Researcher: The target is a PqqD family protein from Nocardioides: MSWETGVIQRQPGVVEAPFDEVLVVLNEDLDYLGLDEVGQRIWEILDEPRTLDAVVGTLLDEYDVERADCERDVTAFLDALAEHKLVARA

The starting binder is a nanobody, numbered sequentially along its chain: QVQLQESGGGLEQAGDSLRLSCAASGLTSSPYTMGWFRQAPGKEREFVAYISGRKGNTYYTNSVKGRFTISRDNAKNTVYLQMNSLKPEDTAVYYCARAHPGLSGFDPSIYGYWGQGTQVTVSS

Modelled complex:
Amino acid sequence: MSWETGVIQRQPGVVEAPFDEVLVVLNEDLDYLGLDEVGQRIWEILDEPRTLDAVVGTLLDEYDVERADCERDVTAFLDALAEHKLVARA
Amino acid sequence: QVQLQESGGGLEQAGDSLRLSCAASGLTSSPYTMGWFRQAPGKEREFVAYISGRKGNTYYTNSVKGRFTISRDNAKNTVYLQMNSLKPEDTAVYYCARAHPGLSGFDPSIYGYWGQGTQVTVSS
């Protein structure tokens, strides 16, 4: 899925359940993913709709990574979330 | 791109120890959750252990807790599984896996990269 256009937003009705250092996010159908520290940070950034560029820009300010690597990882993360109906492109 | 190569499998006797290694290549600068899974003949691939991203927290399936230790050497880009007090029921092909970026857990579906496996056989 291409995230380069539009905004990324959380699906409505997602529930969060912390377990140790992992955050579990569940949609209304109980489809879910466990998020590690970086995944949790991306999820926090998406508390409001954001462009891919905004998400990546925030992470580049917070982590010592190259843009190309960050964009690739964020895209893969968003693809996984969309597959589990946790985010969508608007 | 990312490639995972397991090594260290072999034939052991019950009670012996064995150390598996998983060398990764094509890493980014961000740490990923790494896991070990195993598959006995005719069975589904089952979770063994994972080591969480940056903080390195570990989680183990109940049958190996206290006997197995997962660890990671970031400088060598390598994950280890120290297997002590081996039992015949530990006989399986052991797979190293890396979670998709940002994900953690014990479900095989969240792991995007898999090694080819290394056989561990434990005789009584």

Modeller: All structures and outcomes here are computed predictions, with no experimental measurement behind them.

Researcher: The first mutant has Y50→L in the binder's CDR2 and L103→F in CDR3. Y50 grazes the target's V22, and L103 rests against its L33 and F77. Is this predicted to disrupt association?

Modeller: Yes, severely. L50 makes no lasting contact, while F103 additionally reaches the target's L35, A80 and L81. The ring may fit this hydrophobic patch poorly, but Y50→L could also be responsible.

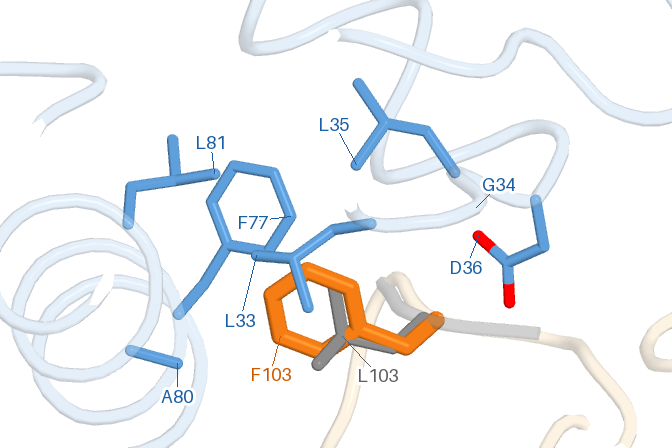
L103→F beside the target's L33, L35, F77, A80 and L81, with the old side chain gray, the new one orange and target residues blue. Only one of the repeated predictions is pictured each time, with dashes for its possible hydrogen bonds; a bond that most other predictions lack is treated as absent in the text.

Researcher: Take G102→Q and S104→R in CDR3. Their backbones hydrogen-bond to those of the target's D36 and G34 respectively, and S104 also leans on D36. Would predicted binding be unaffected?

Modeller: No, it drops sharply, and the binder cannot be placed reliably. Backbone pairing needs a close approach, which these long side chains may obstruct.

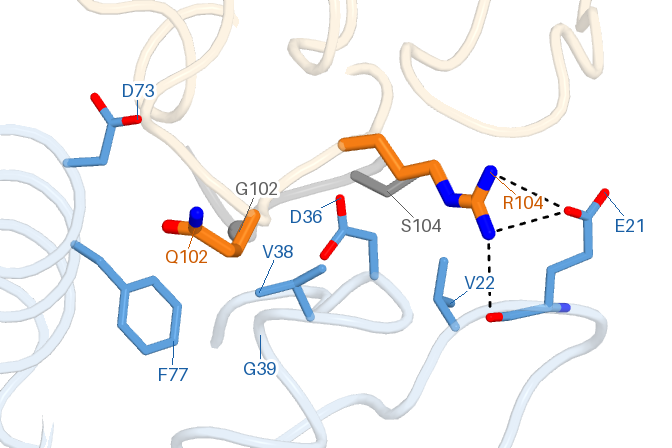
G102→Q and S104→R near the target's V22, D36 and F77.

Researcher: Consider R54→I, P101→I and G102→N. In CDR2, R54 forms a salt bridge with the target's E37; P101 lies against its D73 and A76, and G102 pairs with D36. Is predicted binding lower or higher?

Modeller: Much lower, again with no dependable binding pose. Replacing both proline and glycine might reshape CDR3, though the lost charge may also matter.

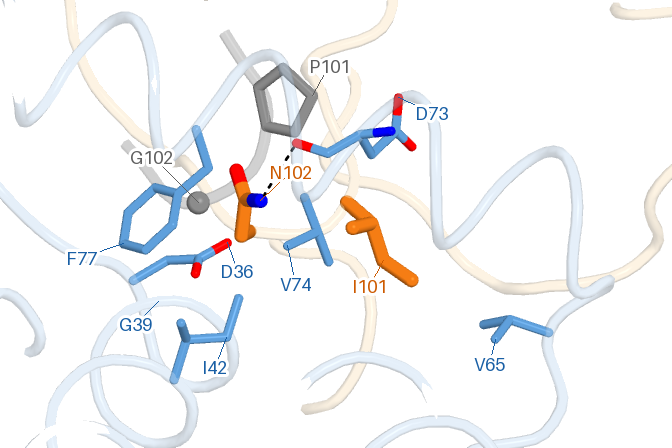
G102→N and P101→I near the target's D36, D73 and F77.

Researcher: Neither S30 in CDR1 nor G56 in CDR2 has a stable target contact. Should a mutant with S30→T and G56→N be expected to bind worse than the starting design?

Modeller: No, it is predicted to bind better and becomes the best design so far. Neither new residue makes lasting contact, so the effect may be indirect. The binder's P31 and Y32 now meet the target's V38, and T33's backbone bonds to D36, although N57 loses its hydrogen bond to the target's E21.

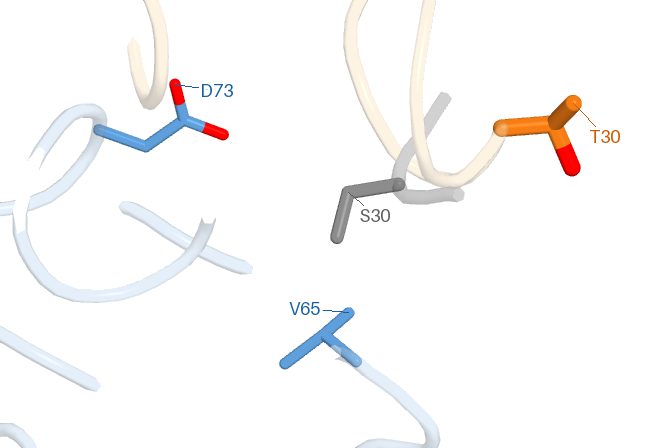
S30→T near the target's V65 and D73.

Researcher: On that design, take S52→T and K55→R in CDR2. S52 brushes the target's D36, and K55 has no regular partner. Is association predicted to suffer?

Modeller: Yes, it weakens. T52 grazes the target's V22, and R55 forms salt bridges with E21 and E37, but CDR1's recent gains at V38 and D36 disappear. The new charge pairs may hold the binder in a less favorable position.

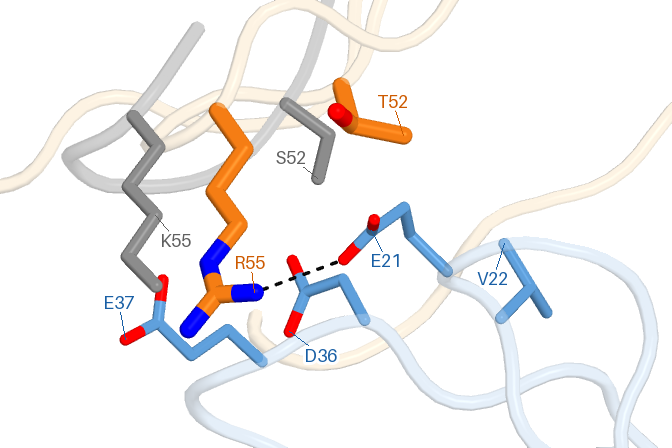
K55→R and S52→T near the target's E21, V22, D36 and E37.

Researcher: What about G53→Y in CDR2 with R98→N in CDR3? G53 only skims the target's E37, and R98 its D73. Would predicted binding stay the same?

Modeller: No, it falls steeply. Y53 meets the target's V38, N98 has no consistent partner, and those same CDR1 contacts vanish. Tyrosine may crowd CDR1 away, and removing a positive charge near an acidic surface could add to the cost.

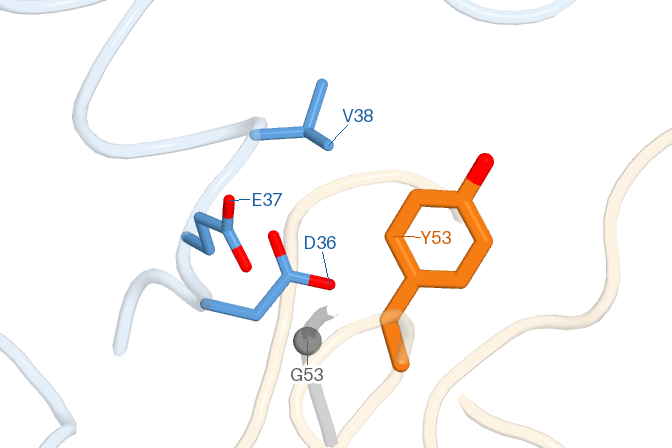
G53→Y beside the target's D36, E37 and V38.

Researcher: Take T28→K in CDR1 and L103→Y. T28 sits against the target's D69, and L103 against its L33 and F77. Is binding expected to be lower or higher?

Modeller: Far lower. K28 forms a salt bridge with the target's D64. Y103 adds contacts with L35 and A80 and hydrogen-bonds to the backbones of F77 and L81, while the binder's T33 loses its backbone bond to D36. Both aromatic substitutions at 103 accompany large losses, suggesting leucine fits better, though neither comes alone.

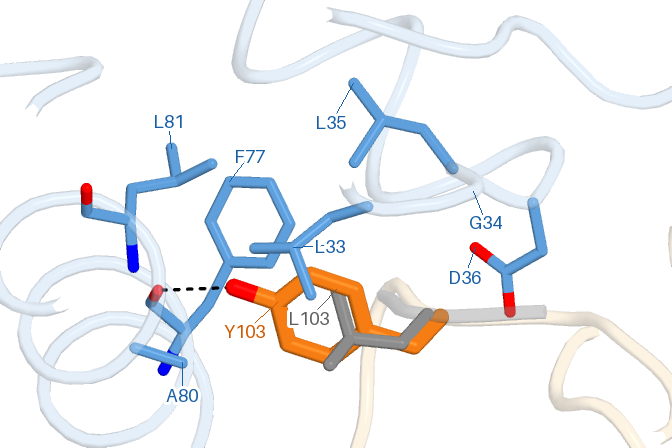
L103→Y among the target's L33, L35, F77, A80 and L81.

Researcher: Consider R54→Y, K55→R and CDR3's F106→P. R54 holds the target's E37 by a salt bridge and a backbone hydrogen bond, and touches Y63; the other two have no stable contacts. Should we expect worse binding than the best design so far?

Modeller: Yes, much worse in the prediction. Y54 lies against the target's V38 and Y63, R55 takes over the backbone bond to E37, and P106 stays unengaged. The binder's N57 bonds to E21 again, but CDR1 loses its V38 contacts and backbone bond to D36. Proline might also distort CDR3.

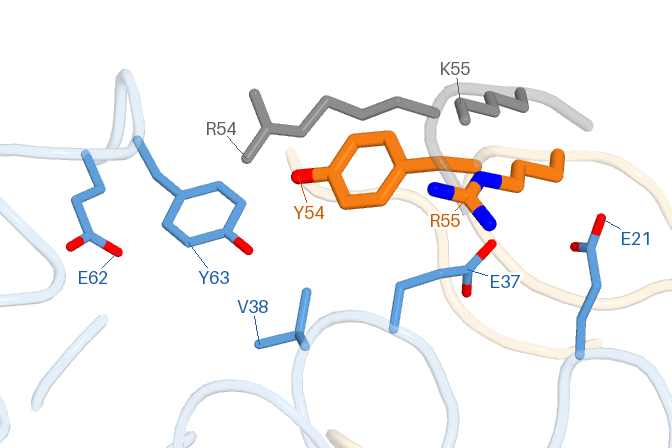
R54→Y and K55→R near the target's E37, V38 and Y63.

Researcher: This mutant has S29→F in CDR1, with G53→N and N57→R in CDR2. S29 grazes the target's V65, G53 grazes E37, and N57 rests on E21. Is disruption predicted?

Modeller: Yes, a large one. F29 finds no partner, N53 hydrogen-bonds to the target's D36, and R57 stays against E21. CDR1 loses the same V38 and D36 contacts, perhaps because the larger side chains shift the loops.

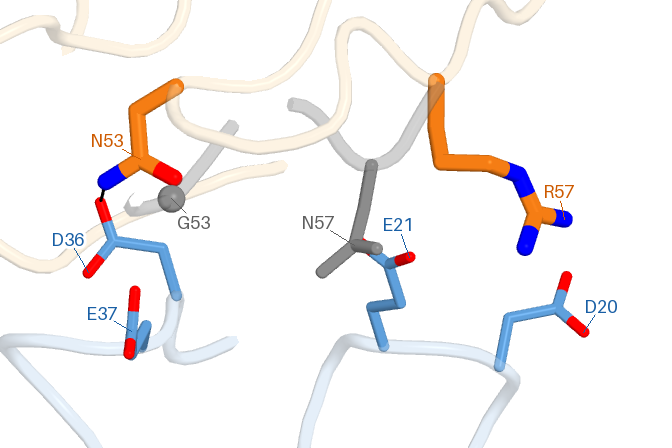
N57→R and G53→N near the target's E21, D36 and E37.

Researcher: Take R54→Y alone, replacing the arginine that engages the target's E37 and Y63. Would predicted binding be unaffected?

Modeller: No, it drops, though less than with the triple change containing it. Y54 keeps the backbone bond and both neighbors and adds the target's V38, while the binder's K55 engages E37. However, the salt bridge goes, Y32 leaves V38, and T33 loses its backbone bond to D36. Arginine's charge or flexibility probably suits this acidic edge better.

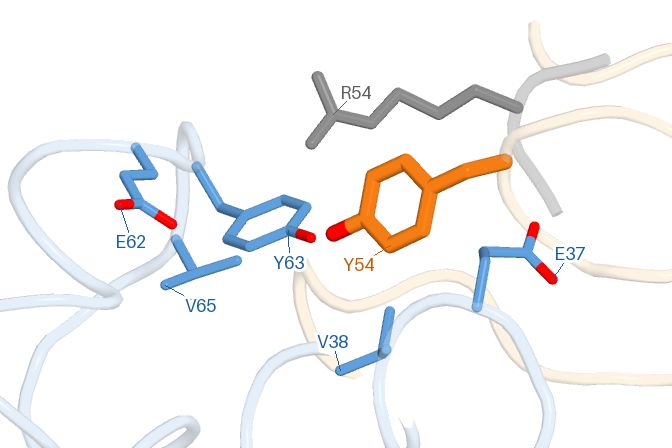
R54→Y beside the target's E37, V38 and Y63.

Researcher: Consider T28→Y, Y32→N and S52→R. T28 contacts the target's D69, Y32 touches V38 and hydrogen-bonds to D73, and S52 brushes D36. Is modelled binding lower or higher?

Modeller: Much lower. Y28 and N32 make no lasting contacts, and the binder's P31, T33 and R54 each lose an interaction. R52 gains a salt bridge with the target's E21, which apparently cannot offset the loosening of CDR1.

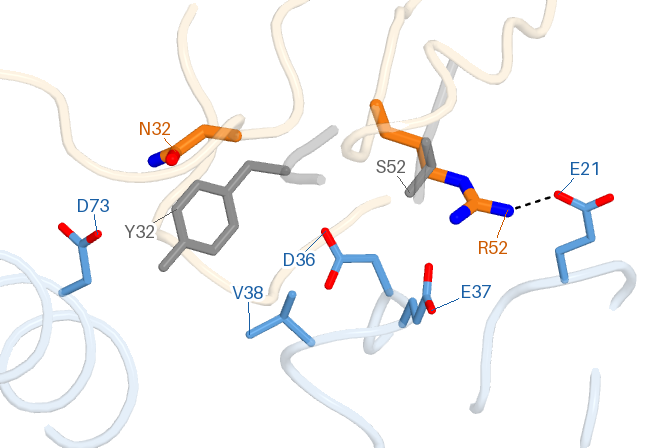
Y32→N and S52→R near the target's E21, D36, V38 and D73.

Researcher: Take Y32→H, G53→S and S104→V. Y32 engages the target's V38 and D73, G53 skims E37, and S104 pairs with G34's backbone and touches D36. Is this mutant expected to bind worse than the best design so far?

Modeller: No, it is predicted to bind better, and these changes are carried forward. H32 keeps the bond to the target's D73, and S53 bonds to D36. V104 preserves the backbone pairing and adds hydrophobic contact with V22 and L35. The binder's S29 also engages V65, E66 and D69. Together these seem to outweigh losing the V38 contacts of CDR1, T33's backbone bond and R54's salt bridge.

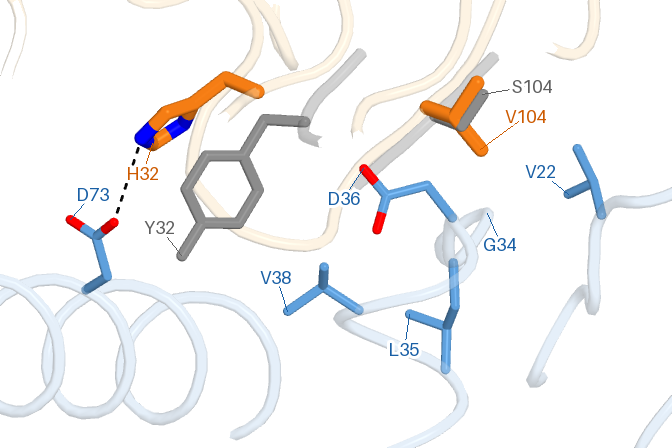
S104→V and Y32→H near the target's V22, G34, L35, D36 and D73.

Researcher: The binder's S53 now hydrogen-bonds to the target's D36. Does S53→R disrupt the predicted association?

Modeller: Yes, greatly. R53 forms a salt bridge with the target's E37 and touches V38, but the D36 bond goes, as does S29's hold on V65, E66 and D69. With tyrosine and asparagine here also appearing in poor mutants, small size seems to matter more than complementary charge.

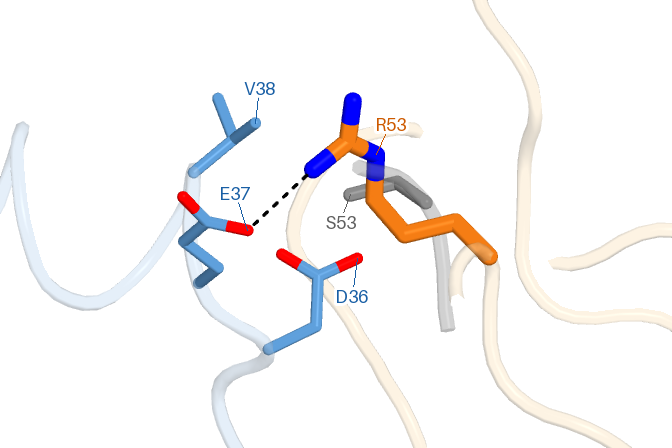
S53→R beside the target's D36, E37 and V38.

Researcher: Consider Y50→I, S52→F and G102→V. Y50 grazes the target's V22, S52 now hydrogen-bonds to E37, and G102 pairs with D36's backbone. Would predicted binding be unchanged?

Modeller: No, it falls a long way. I50 has no stable partner, and F52 moves against the target's E21 and V22. V102 keeps its backbone bond and adds contacts with V38, G39 and F77. The binder's N57 bonds to E21, but H32, T33 and R54 lose hydrogen bonds, suggesting that the added bulk displaces neighboring loops.

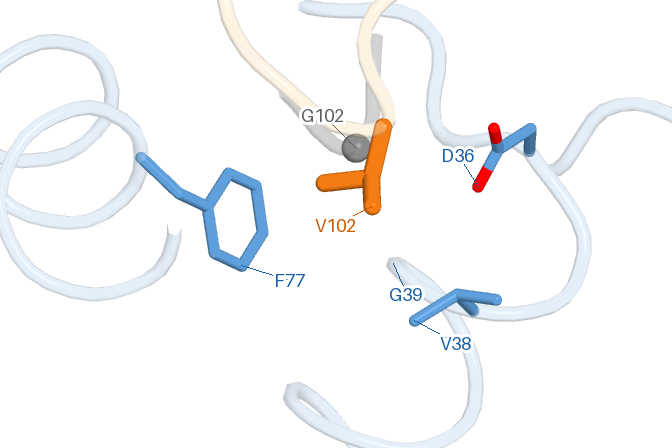
G102→V among the target's D36, V38, G39 and F77.

Researcher: Take S52→T alone, at the serine bonded to the target's E37. Is predicted binding lower or higher?

Modeller: Higher, making this the best design so far. T52 keeps that bond and settles against the target's D36, while the binder's S29 adds contact with E66. The extra methyl probably fills space without sacrificing the hydroxyl. The earlier loss with this change may reflect its partner K55→R or the different surrounding residues.

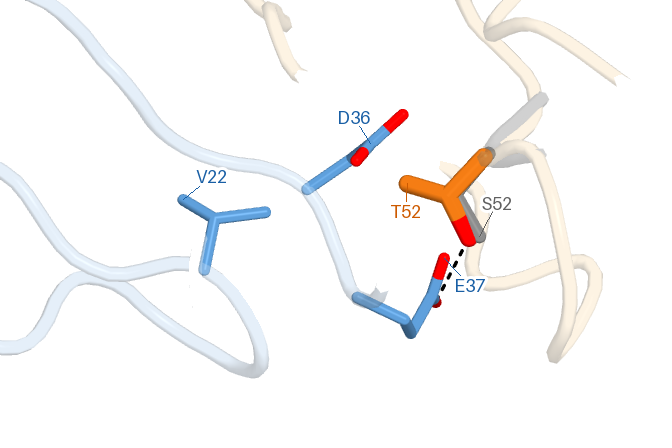
S52→T near the target's V22, D36 and E37.

Researcher: Consider T30→Y, P101→H and V104→S. T30 now touches the target's V65 and D69 and bonds to D73. P101 lies against D73 and A76, and V104 spans V22 and G34 through D36. Should we expect worse binding than the best design so far?

Modeller: Yes, far worse in the prediction. Y30 reaches the target's Y63 and C70 but loses the D73 hydrogen bond, H101 loses A76, and S104 loses L35. The binder's Y50 and R54 gain contacts, but S29 lets go of V65 and E66. A ring at 30 may push CDR1 out of place, though the changes cannot be separated.

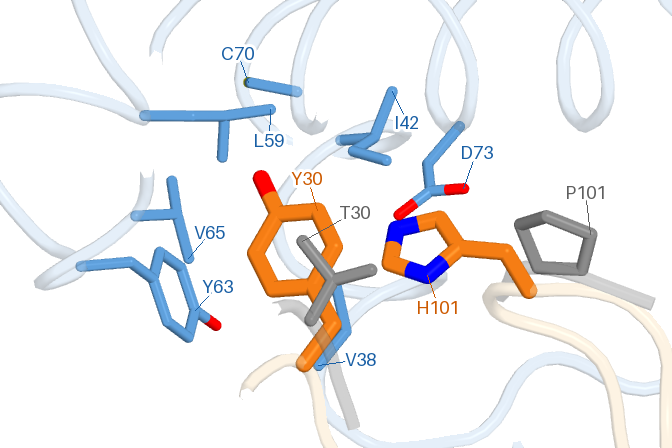
T30→Y and P101→H near the target's Y63, V65, C70 and D73.

Researcher: Which design is best overall, and what does this target want?

Modeller: It carries S30→T, Y32→H, S52→T, G53→S, G56→N and S104→V, with a confidently modelled interface and far better predicted binding than the start: QVQLQESGGGLEQAGDSLRLSCAASGLTSTPHTMGWFRQAPGKEREFVAYITSRKNNTYYTNSVKGRFTISRDNAKNTVYLQMNSLKPEDTAVYYCARAHPGLVGFDPSIYGYWGQGTQVTVSS

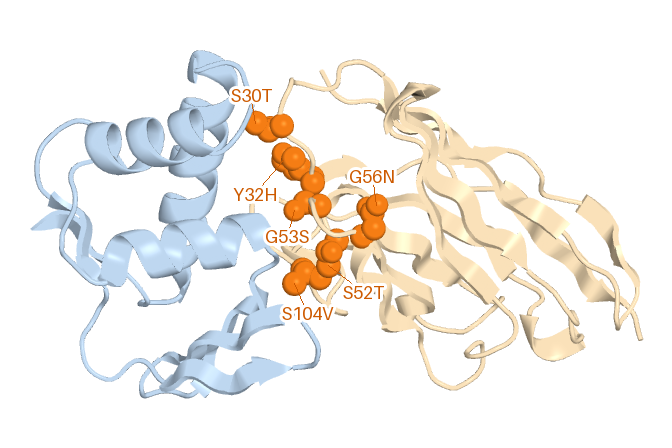
The final complex, with the target pale blue, the binder pale orange and side chains that differ from the start as orange spheres.

Modeller: The predictions favor compact hydrogen-bonding side chains against this target's acidic residues. In CDR1, the binder's S29, T30 and H32 engage the target's E66, D69 and D73. T33, with CDR2's T52 and S53, engages D36 and E37, and arginine is preferred over tyrosine at 54, beside E37 and Y63.

In CDR3, they favor keeping P101 against the target's D73 and A76, G102 for backbone pairing with D36, and modest aliphatic side chains beyond it: L103 against L33 and F77, and V104 pairing with G34 beside V22 and L35.

They argue against bulk at binder position 53 and, less certainly because those changes come in groups, at 30, 52, 102 and 103. Above all, they disfavor gaining a salt bridge or extra packing at the expense of CDR1's hold on the target.